# Substitutions in a minibinder against a Tdi1 C-terminal domain-containing protein

The starting design was an 89-residue helical minibinder, modelled against a T6SS immunity protein Tdi1 C-terminal domain-containing protein from Planctomycetia, possibly just one domain of it.

Target: MSRPTWADQIIDDITPDQFEAWLAPWAGLVGGTVAPAFMSKFGVWFLRRPTGAVEMLDVFTGQLQPMADSYEGFVGEVNEQWWQEVYLLSELVLRLHEAGKVPGPGQCYAIAPHPALGGPNPANGDAVDPRFVMVVDVVVWQSICAQSLGLS

Starting design: KLSPEKRKKLFQKSMRNPGVLELLLKKAGFSDEDIEELIEIAKEEYADLEFDEISEEEALELIEEMDPEDKDFFKNVFELQLNYFRALR

Computed backbone of the complex, before any changes:
């Protein structure tokens, strides 16, 4: 079974207008100055600080957690297969492609119901049935995640 | 007012109990047409998920505990799902 490409697993080229709209539900959690590095196909954020630090905003848990102290260190890690499997869910992406589910521009995967409401969390090793994964606009998924977590 | 854990338990019970779901959605202000559609969505899409269920009696008590903020939460969660499924037509 082939591995997915980088492009199959991430969303980049996020415009300033998209960044503002998509991050807005998380304003109470994400303080200070941030810029996007990229987003996973499941809508998980990887954000850069002016210091060079990278933080992950995990939309399944509502946690903003450190990933790397420097952007150079971060870039080294994201090229590793184990990193991509853990944080980008490489195998699930391949299964979703096999099921004919491929996000277009401005779209991502959504898992319904959200883990905060009792749905599976694939980052914890929960099995995810592709029929409960939908392709939606990123802005819709960000809103659902934040509301399900009680954050907006 | 419900805690986040109580909101989760009420949501989960409503996915297994059409009567609880109907009452919850009425309290959140959904029309009868929307309620019927959401009940069918729950039966068809979420039947296989494992939930840690509270009793029906506990769910009804939680519905009575809801404040306007709780009602808005459920309205927003279900309205986004309903609108998404309708947009696919």
């Amino acid at each position: 079974m082939s591995r997915p490409t980088w492009a199959d697993q991430i969303i980049d080229d996020i415009t300033p207008d998209q960044f503002e709209a998509w991050l807005a539900p998380w304003a109470g959690l994400v303080g200070g100055t941030v810029a996007p590095a990229f987003m996973s196909k499941f809508g998980v954020w990887f954000l850069r600080r002016p210091t060079g630090a990278v933080e992950m905003l995990d939309v399944f848990t509502g946690q903003l957690q450190p990933m790397a102290d420097s952007y150079e260190g971060f870039v080294g890690e994201v090229n590793e297969q184990w990193w991509q499997e853990v944080y980008l869910l490489s195998e699930l992406v391949l299964r979703l492609h096999e099921a004919g589910k491929v996000p277009g521009p401005g779209q991502c995967y959504a898992i319904a119901p959200h883990p905060a409401l009792g749905g599976p969390n694939p980052a914890n090793g929960d099995a995810v049935d592709p029929r409960f994964v939908m392709v939606v606009d990123v802005v819709v998924w960000q809103s659902i995640c934040a509301q399900s977590l009680g954050l907006s | 007012k419900l805690s986040p854990e109580k909101r989760k338990k009420l949501f989960q019970k409503s996915m297994r109990n059409p009567g609880v779901l109907e009452l919850l959605l009425k309290k959140a202000g959904f029309s009868d047409e929307d309620i019927e559609e959401l009940i069918e969505i729950a039966k068809e899409e979420y039947a296989d998920l494992e939930f840690d269920e509270i009793s029906e009696e506990e769910a009804l008590e939680l519905i009575e505990e809801m404040d306007p903020e709780d009602k808005d939460f459920f309205k927003n969660v279900f309205e986004l799902q309903l609108n998404y499924f309708r947009a696919l037509r």

Every structure and outcome here was computed, and no affinity was measured. Residues mentioned with numbers of 100 or above belong to the target, and the rest to the binder.

On binder helix 1, Lys8, Phe11 and Gln12 met the target loop containing Pro113, Ala116 and Leu117. On helix 5, Phe73 and Leu80 lay against the target helix carrying Ile144, Gln147 and Ser148, while Tyr84 reached a strand at Met134. Tyr46, Leu49 and Phe51 added loop contacts. Each variant was compared with the reference, the best design so far.

## 1. Phe11Val and Phe51Met

The Phe11Val and Phe51Met variant was predicted to be a weaker binder than the starting design. Phe11 had rested on target Pro113 and Leu117, and Phe51 on Gly118. The variant could not be placed reliably, and losing either ring may have been responsible.

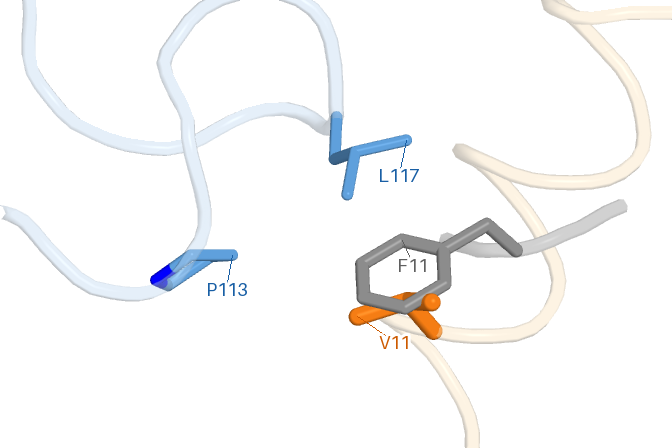
Phe11Val beside target Pro113 and Leu117, with the old side chain gray, the new one orange and target residues blue. Dashes in these pictures mark polar contacts in a single prediction; a bond that most other predictions lack is treated as absent in the text.

## 2. Lys8Met, Phe11Leu and Tyr84Phe

Lys8Met, Phe11Leu and Tyr84Phe were together predicted to reduce affinity. Lys8 had lain against target Ala116 and Leu117, while Tyr84 had touched Met134 and hydrogen-bonded to the Val135 backbone. Phenylalanine has no hydroxyl for such a bond, but with no dependable pose the cause stayed open.

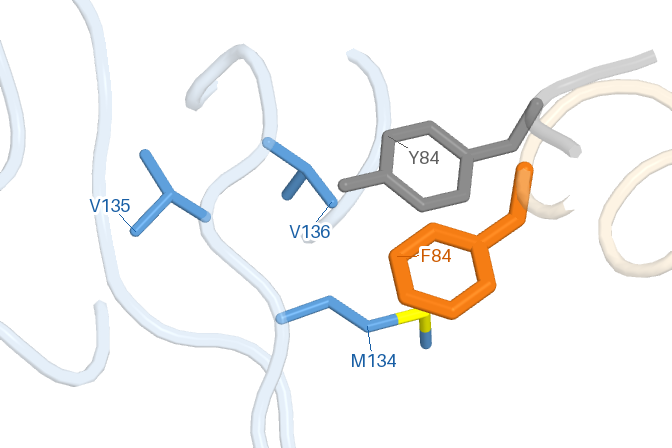
Tyr84Phe overlaid on the earlier pose, near target Met134, Val135 and Val136.

## 3. Phe11Leu, Tyr46Ser and Val77Gln

Phe11Leu, Tyr46Ser and Val77Gln made the modelled interaction weaker. Tyr46 had covered target Phe132, and Val77 had grazed Leu117. Again no convincing pose emerged. All three variants so far had replaced Phe11, suggesting that its broad ring suited the nonpolar target loop.

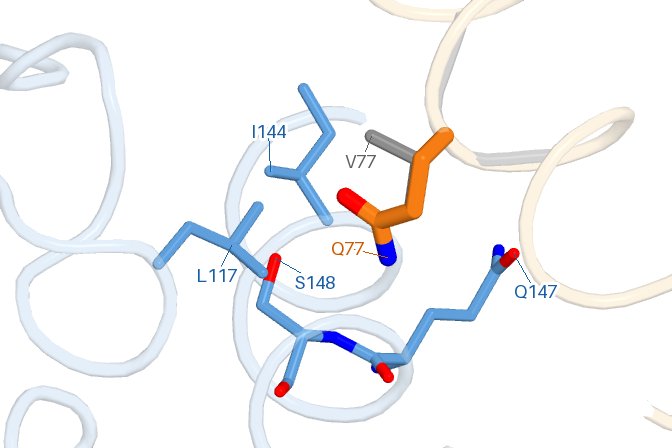
Val77Gln overlaid on the earlier pose, near target Leu117, Ile144, Gln147 and Ser148.

## 4. Asp67Thr and Phe73Tyr

According to the model, Asp67Thr and Phe73Tyr greatly increased binding, and this variant became the reference. Tyr73 kept the ring contacts with target Leu117, Gln147 and Ser148 and added a hydrogen bond to Ser148, a natural partner for its hydroxyl. Binder Asp72 also bonded to Gln147, and Asn76 settled against Ile144. Position 67 had no lasting contact either way, though an indirect contribution remained possible.

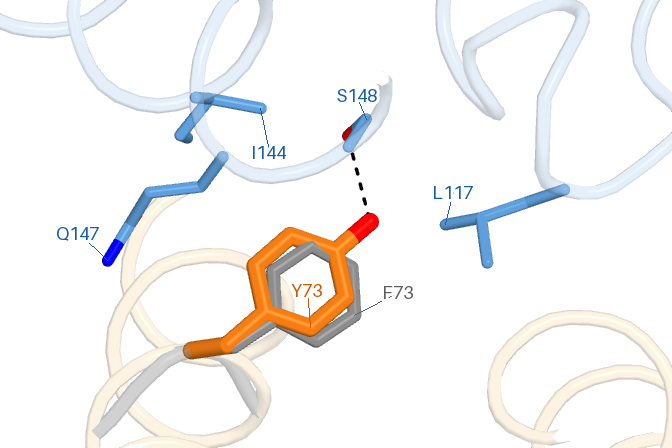
Phe73Tyr in the new pose, with target Leu117, Ile144, Gln147 and Ser148.

## 5. Phe30Leu and Leu88Ala

With Phe30Leu and Leu88Ala, the binder likely ranked far below the reference. Neither loop residue Phe30 nor Leu88, at the end of helix 5, had consistently touched the target, yet the variant had no reliable placement. The contacts did not explain this.

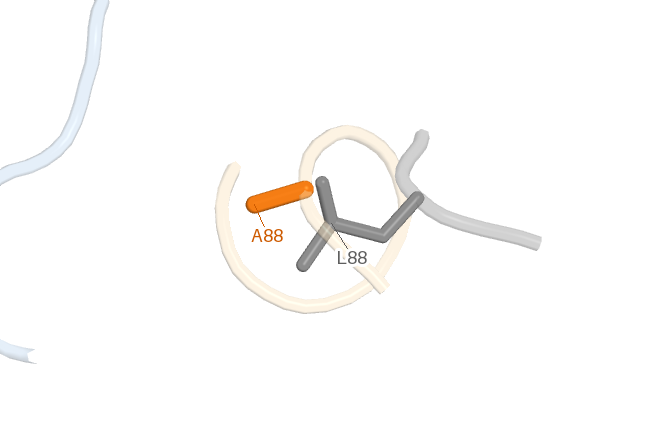
Leu88Ala overlaid on the earlier pose, with no target residue close enough to show.

## 6. Leu24Phe and Ala47Gly

The Leu24Phe and Ala47Gly variant was predicted to be a much weaker binder. Neither position held a target contact before or after, but binder Tyr46 left Phe132, Leu49 left Pro113, and Asp72 lost its bond to Gln147. A bulkier helix 2 residue or a more flexible loop may have shifted these side chains.

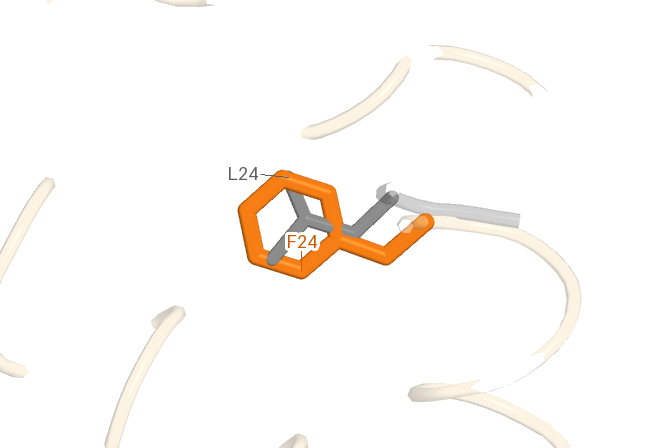
Leu24Phe, with no target residue within drawing range.

## 7. Ile39Val, Asn76Ala and Tyr84Ala

Ile39Val, Asn76Ala and Tyr84Ala were jointly predicted to enhance affinity and were carried forward. Ala76 stayed on target Ile144 without the asparagine's hydrogen bond to Gln147. Ala84 gave up the tyrosine's bonds, by then to Lys101 and the Val133 backbone, and nestled against Phe132 and Met134. Position 39 remained outside the interface.

Binder Leu80 gained Ala110 and Trp141, and Lys1 bonded to the Ser152 backbone, while Tyr46 and Leu49 no longer packed against Pro113 and the Asp72 bond to Gln147 disappeared. Smaller side chains plausibly let helix 5 sit closer, trading polar bonds for nonpolar packing.

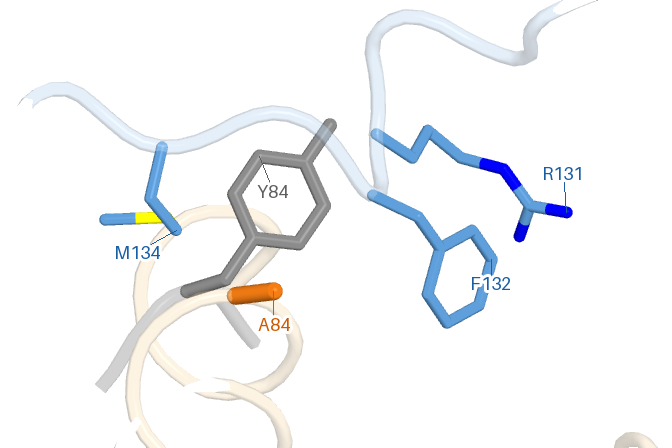
Tyr84Ala in the new pose, with target Arg131, Phe132 and Met134.

## 8. Lys1Ile, Tyr46Phe and Leu80Ile

Relative to the new reference, Lys1Ile, Tyr46Phe and Leu80Ile made the computed interaction far weaker, with no credible pose. Lys1 had bonded to target Ser152, and Tyr46 had only brushed Pro113 and Phe132. Leu80 had sat among Ala110, Ala112, Met134 and Trp141. Isoleucine branches nearer the backbone and may have fitted that hydrophobic pocket poorly, though it was not tested alone.

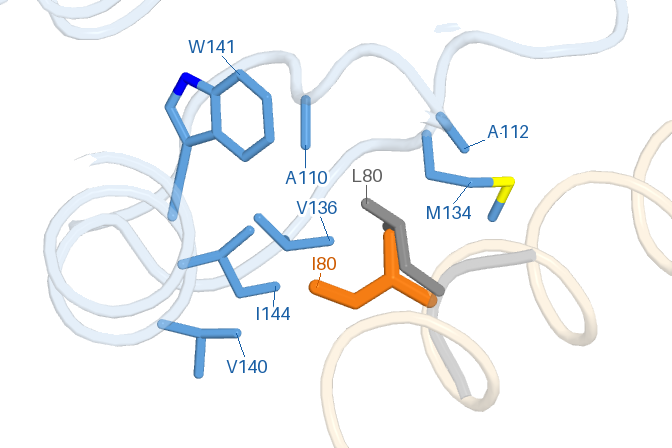
Leu80Ile overlaid on the earlier pose, among target residues including Ala110, Ala112, Met134 and Trp141.

## 9. Gln12Met and Leu88Ala

In the model, Gln12Met and Leu88Ala increased binding, and both were kept. Methionine grazed target Leu117 and Gly118 as glutamine had, and alanine retained the contact that Leu88 now made with Arg131. These unchanged contacts did not account for the gain. Leu88Ala had also appeared in variant 5, so its effect seemed to depend on the surrounding sequence.

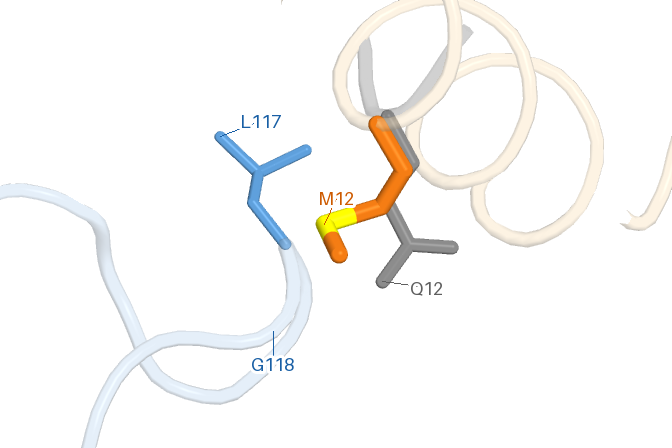
Gln12Met beside target Leu117 and Gly118.

## 10. Phe11Asn, Tyr73Phe and Ala87Tyr

With Phe11Asn, Tyr73Phe and Ala87Tyr, the binder likely ranked below the reference. Asn11 touched target Leu117 and bonded to its backbone but abandoned Pro113. Phe73 gained Leu117 and lost the Ser148 bond. Tyr87 reached beyond Met134 to Gly100 and Lys101, bonding to the Gly100 backbone. Binder Lys1 and Arg7 lost their bonds to the Ser152 and Gln147 backbones, and Gln81 left Ala112. The new hydrogen bonds apparently did not repay these losses.

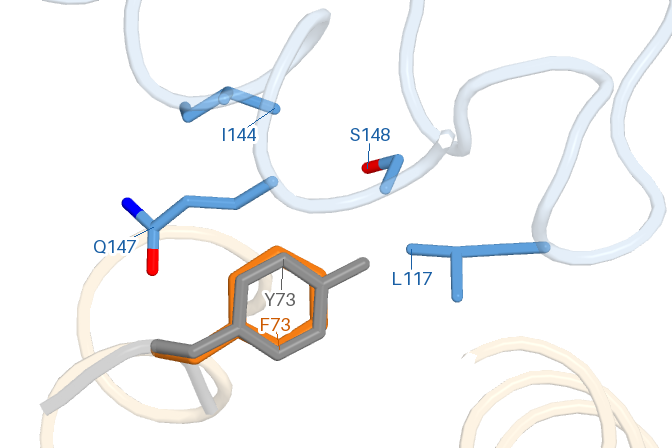
Tyr73Phe with target Leu117, Ile144, Gln147 and Ser148.

## 11. Tyr73Phe and Phe85Tyr

The Tyr73Phe and Phe85Tyr variant was about level with the reference in predicted binding and was not adopted. Phe73 again exchanged the Ser148 bond for contact with target Leu117. Tyr85 lost its predecessor's contact with Phe132, while binder Met12 closed onto Leu117. The hydroxyl at 73 thus appeared dispensable here, perhaps offset by extra packing.

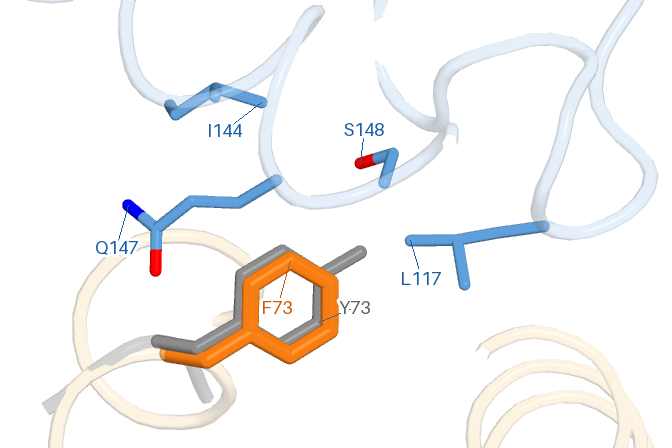
Tyr73Phe near target Leu117, Ile144, Gln147 and Ser148.

## 12. Phe30Leu and Phe51Tyr

Phe30Leu and Phe51Tyr were predicted to enhance affinity, giving a new reference. Neither loop position held a steady target contact before or after, and binder Glu45 lost both its salt bridge to Arg131 and its contact with Phe132. The contacts left the improvement unexplained. Like Leu88Ala, Phe30Leu had fared differently in variant 5.

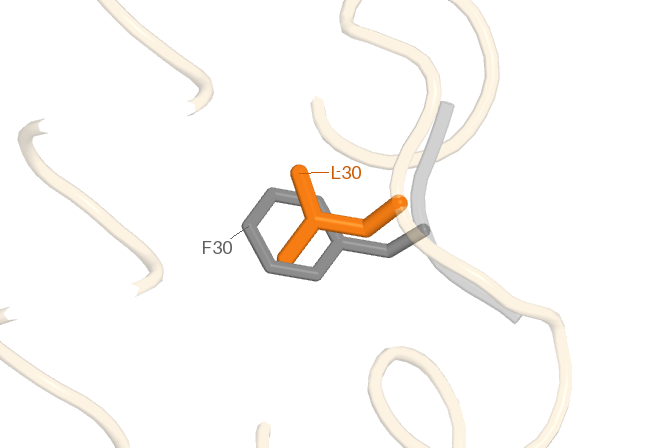
Phe30Leu, with no target residue near enough to draw.

## 13. Pro4Ala and Ile41Leu

Pro4Ala and Ile41Leu made the modelled interaction neither clearly stronger nor weaker, so the reference stood. Pro4 had rested on target Leu149 and Gly150, whereas alanine only skimmed them and Ser148. Position 41 stayed off the interface. The proline's packing appeared to contribute little.

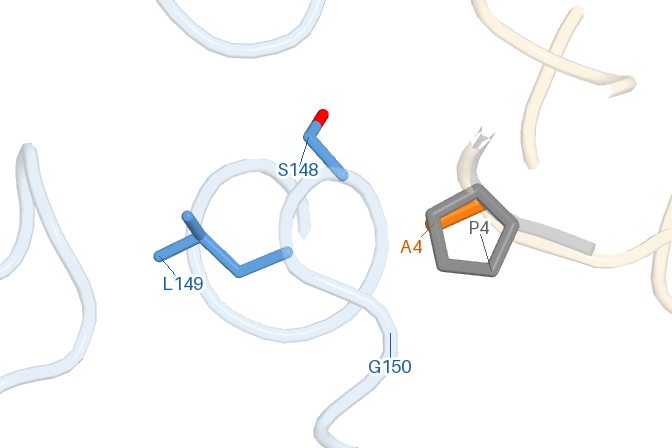
Pro4Ala beside target Ser148, Leu149 and Gly150.

## 14. Met12Asp and Val77Phe

According to the model, Met12Asp and Val77Phe sharply decreased binding, and no trustworthy pose remained. Met12 had grazed target Leu117 and Gly118, and Val77 had sat against Leu117. A charge beside that nonpolar residue, a ring crowding the valine's space, or both could have been responsible.

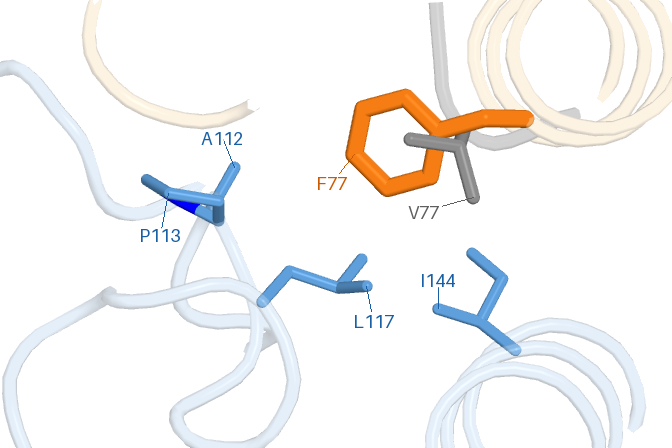
Val77Phe near target Ala112, Pro113, Leu117 and Ile144.

## 15. Glu69Gln and Gln81Trp

With Glu69Gln and Gln81Trp, the binder likely ranked far below the reference. Position 69 stayed marginal, brushing target Gln147 and now Ser152. Gln81 had fitted against Ala112, but tryptophan only skimmed Ala112 and Phe132. Binder Pro4 lost Leu149 and Lys8 lost Ala116, suggesting that the large indole disturbed the binder's seating.

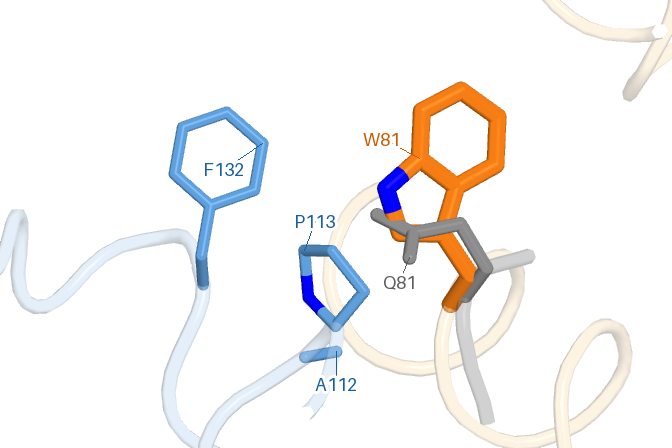
Gln81Trp near target Ala112, Pro113 and Phe132.

## 16. Pro4Val, Tyr73Phe and Ala88Lys

The Pro4Val, Tyr73Phe and Ala88Lys variant was predicted to be a weaker binder. Val4 made only glancing contact with target Ser148, Leu149 and Gly150, Phe73 again traded the Ser148 bond for Leu117, and Lys1 lost Ser152. Lys88 still touched Arg131 but brought a positive charge beside it. Since changes at 4 and 73 had been tolerated before, repulsion was a plausible cause.

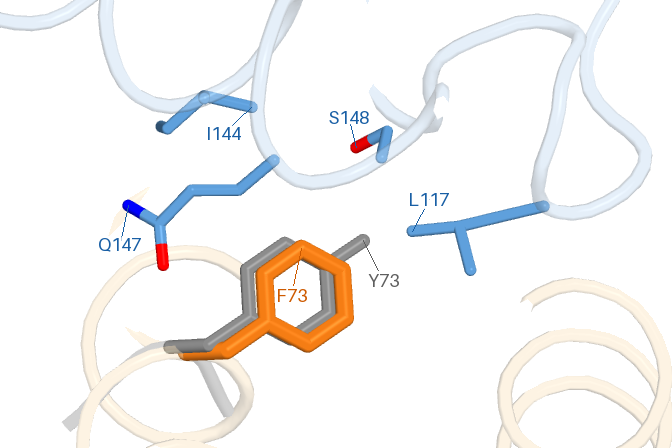
Tyr73Phe alongside target Leu117, Ile144, Gln147 and Ser148.

## 17. Lys1Gln, Met12Phe and Asn83Ile

Lys1Gln, Met12Phe and Asn83Ile were predicted to reduce affinity greatly, and the binder took a different pose. Gln1 lacked the bond to target Ser152. Position 12 moved from the edge of Leu117 and Gly118 onto Pro113 and Phe132, and position 83 from the edge of Met134 onto Ile144. The added hydrophobic groups may have encouraged an alternative, poorer fit.

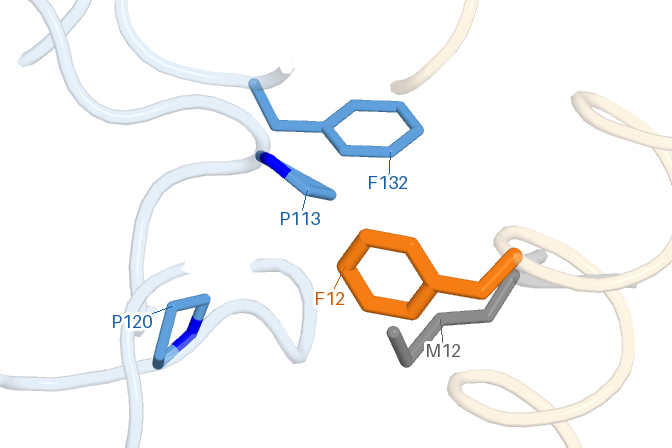
Met12Phe in the new pose, with target Pro113, Pro120 and Phe132.

## The final design

Variant 12 was the best overall, with a confidently modelled interface and far stronger predicted binding than the start. It carried Gln12Met, Phe30Leu, Ile39Val, Phe51Tyr, Asp67Thr, Phe73Tyr, Asn76Ala, Tyr84Ala and Leu88Ala.

Final design: KLSPEKRKKLFMKSMRNPGVLELLLKKAGLSDEDIEELVEIAKEEYADLEYDEISEEEALELIEEMTPEDKDYFKAVFELQLNAFRAAR

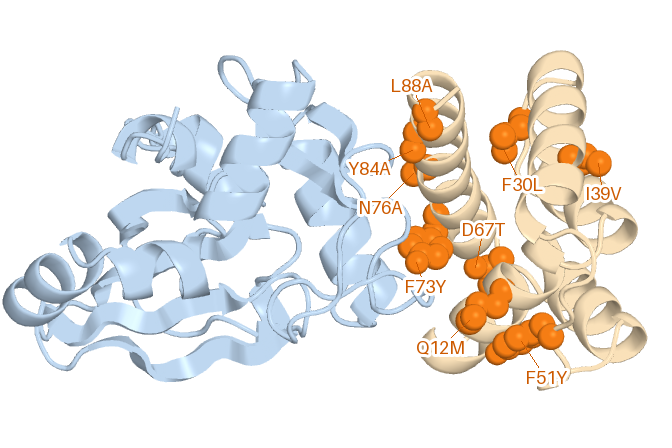
The final complex, with the target pale blue, the binder pale orange and side chains changed from the start as orange spheres.

## What this target wants

No substitution was tested alone, so these preferences were inferred. The predictions favored a largely nonpolar interface carried by binder helices 1 and 5. On helix 1, they favored phenylalanine at 11 against target Pro113 and Leu117, supported by Lys8 on Ala116 and Leu117. Lys1 and Arg7 supplied hydrogen bonds to the target backbone at Ser152 and Gln147.

On helix 5, they favored leucine at 80 in the pocket of target Ala110, Ala112, Met134 and Trp141, and an aromatic ring at 73 over Gln147 and Ser148, where tyrosine added a hydrogen bond. Compact side chains suited the rest of this face: Ala76 on Ile144, Val77 on Leu117, Ala84 and Ala87 on Met134, and Ala88 on Arg131. Gln81 and Phe85 completed it at Ala112 and Phe132.

The predictions disfavored variants that replaced Phe11 or Leu80, put large rings at 12, 77, 81 or 87, or placed aspartate near target Leu117 or lysine near Arg131.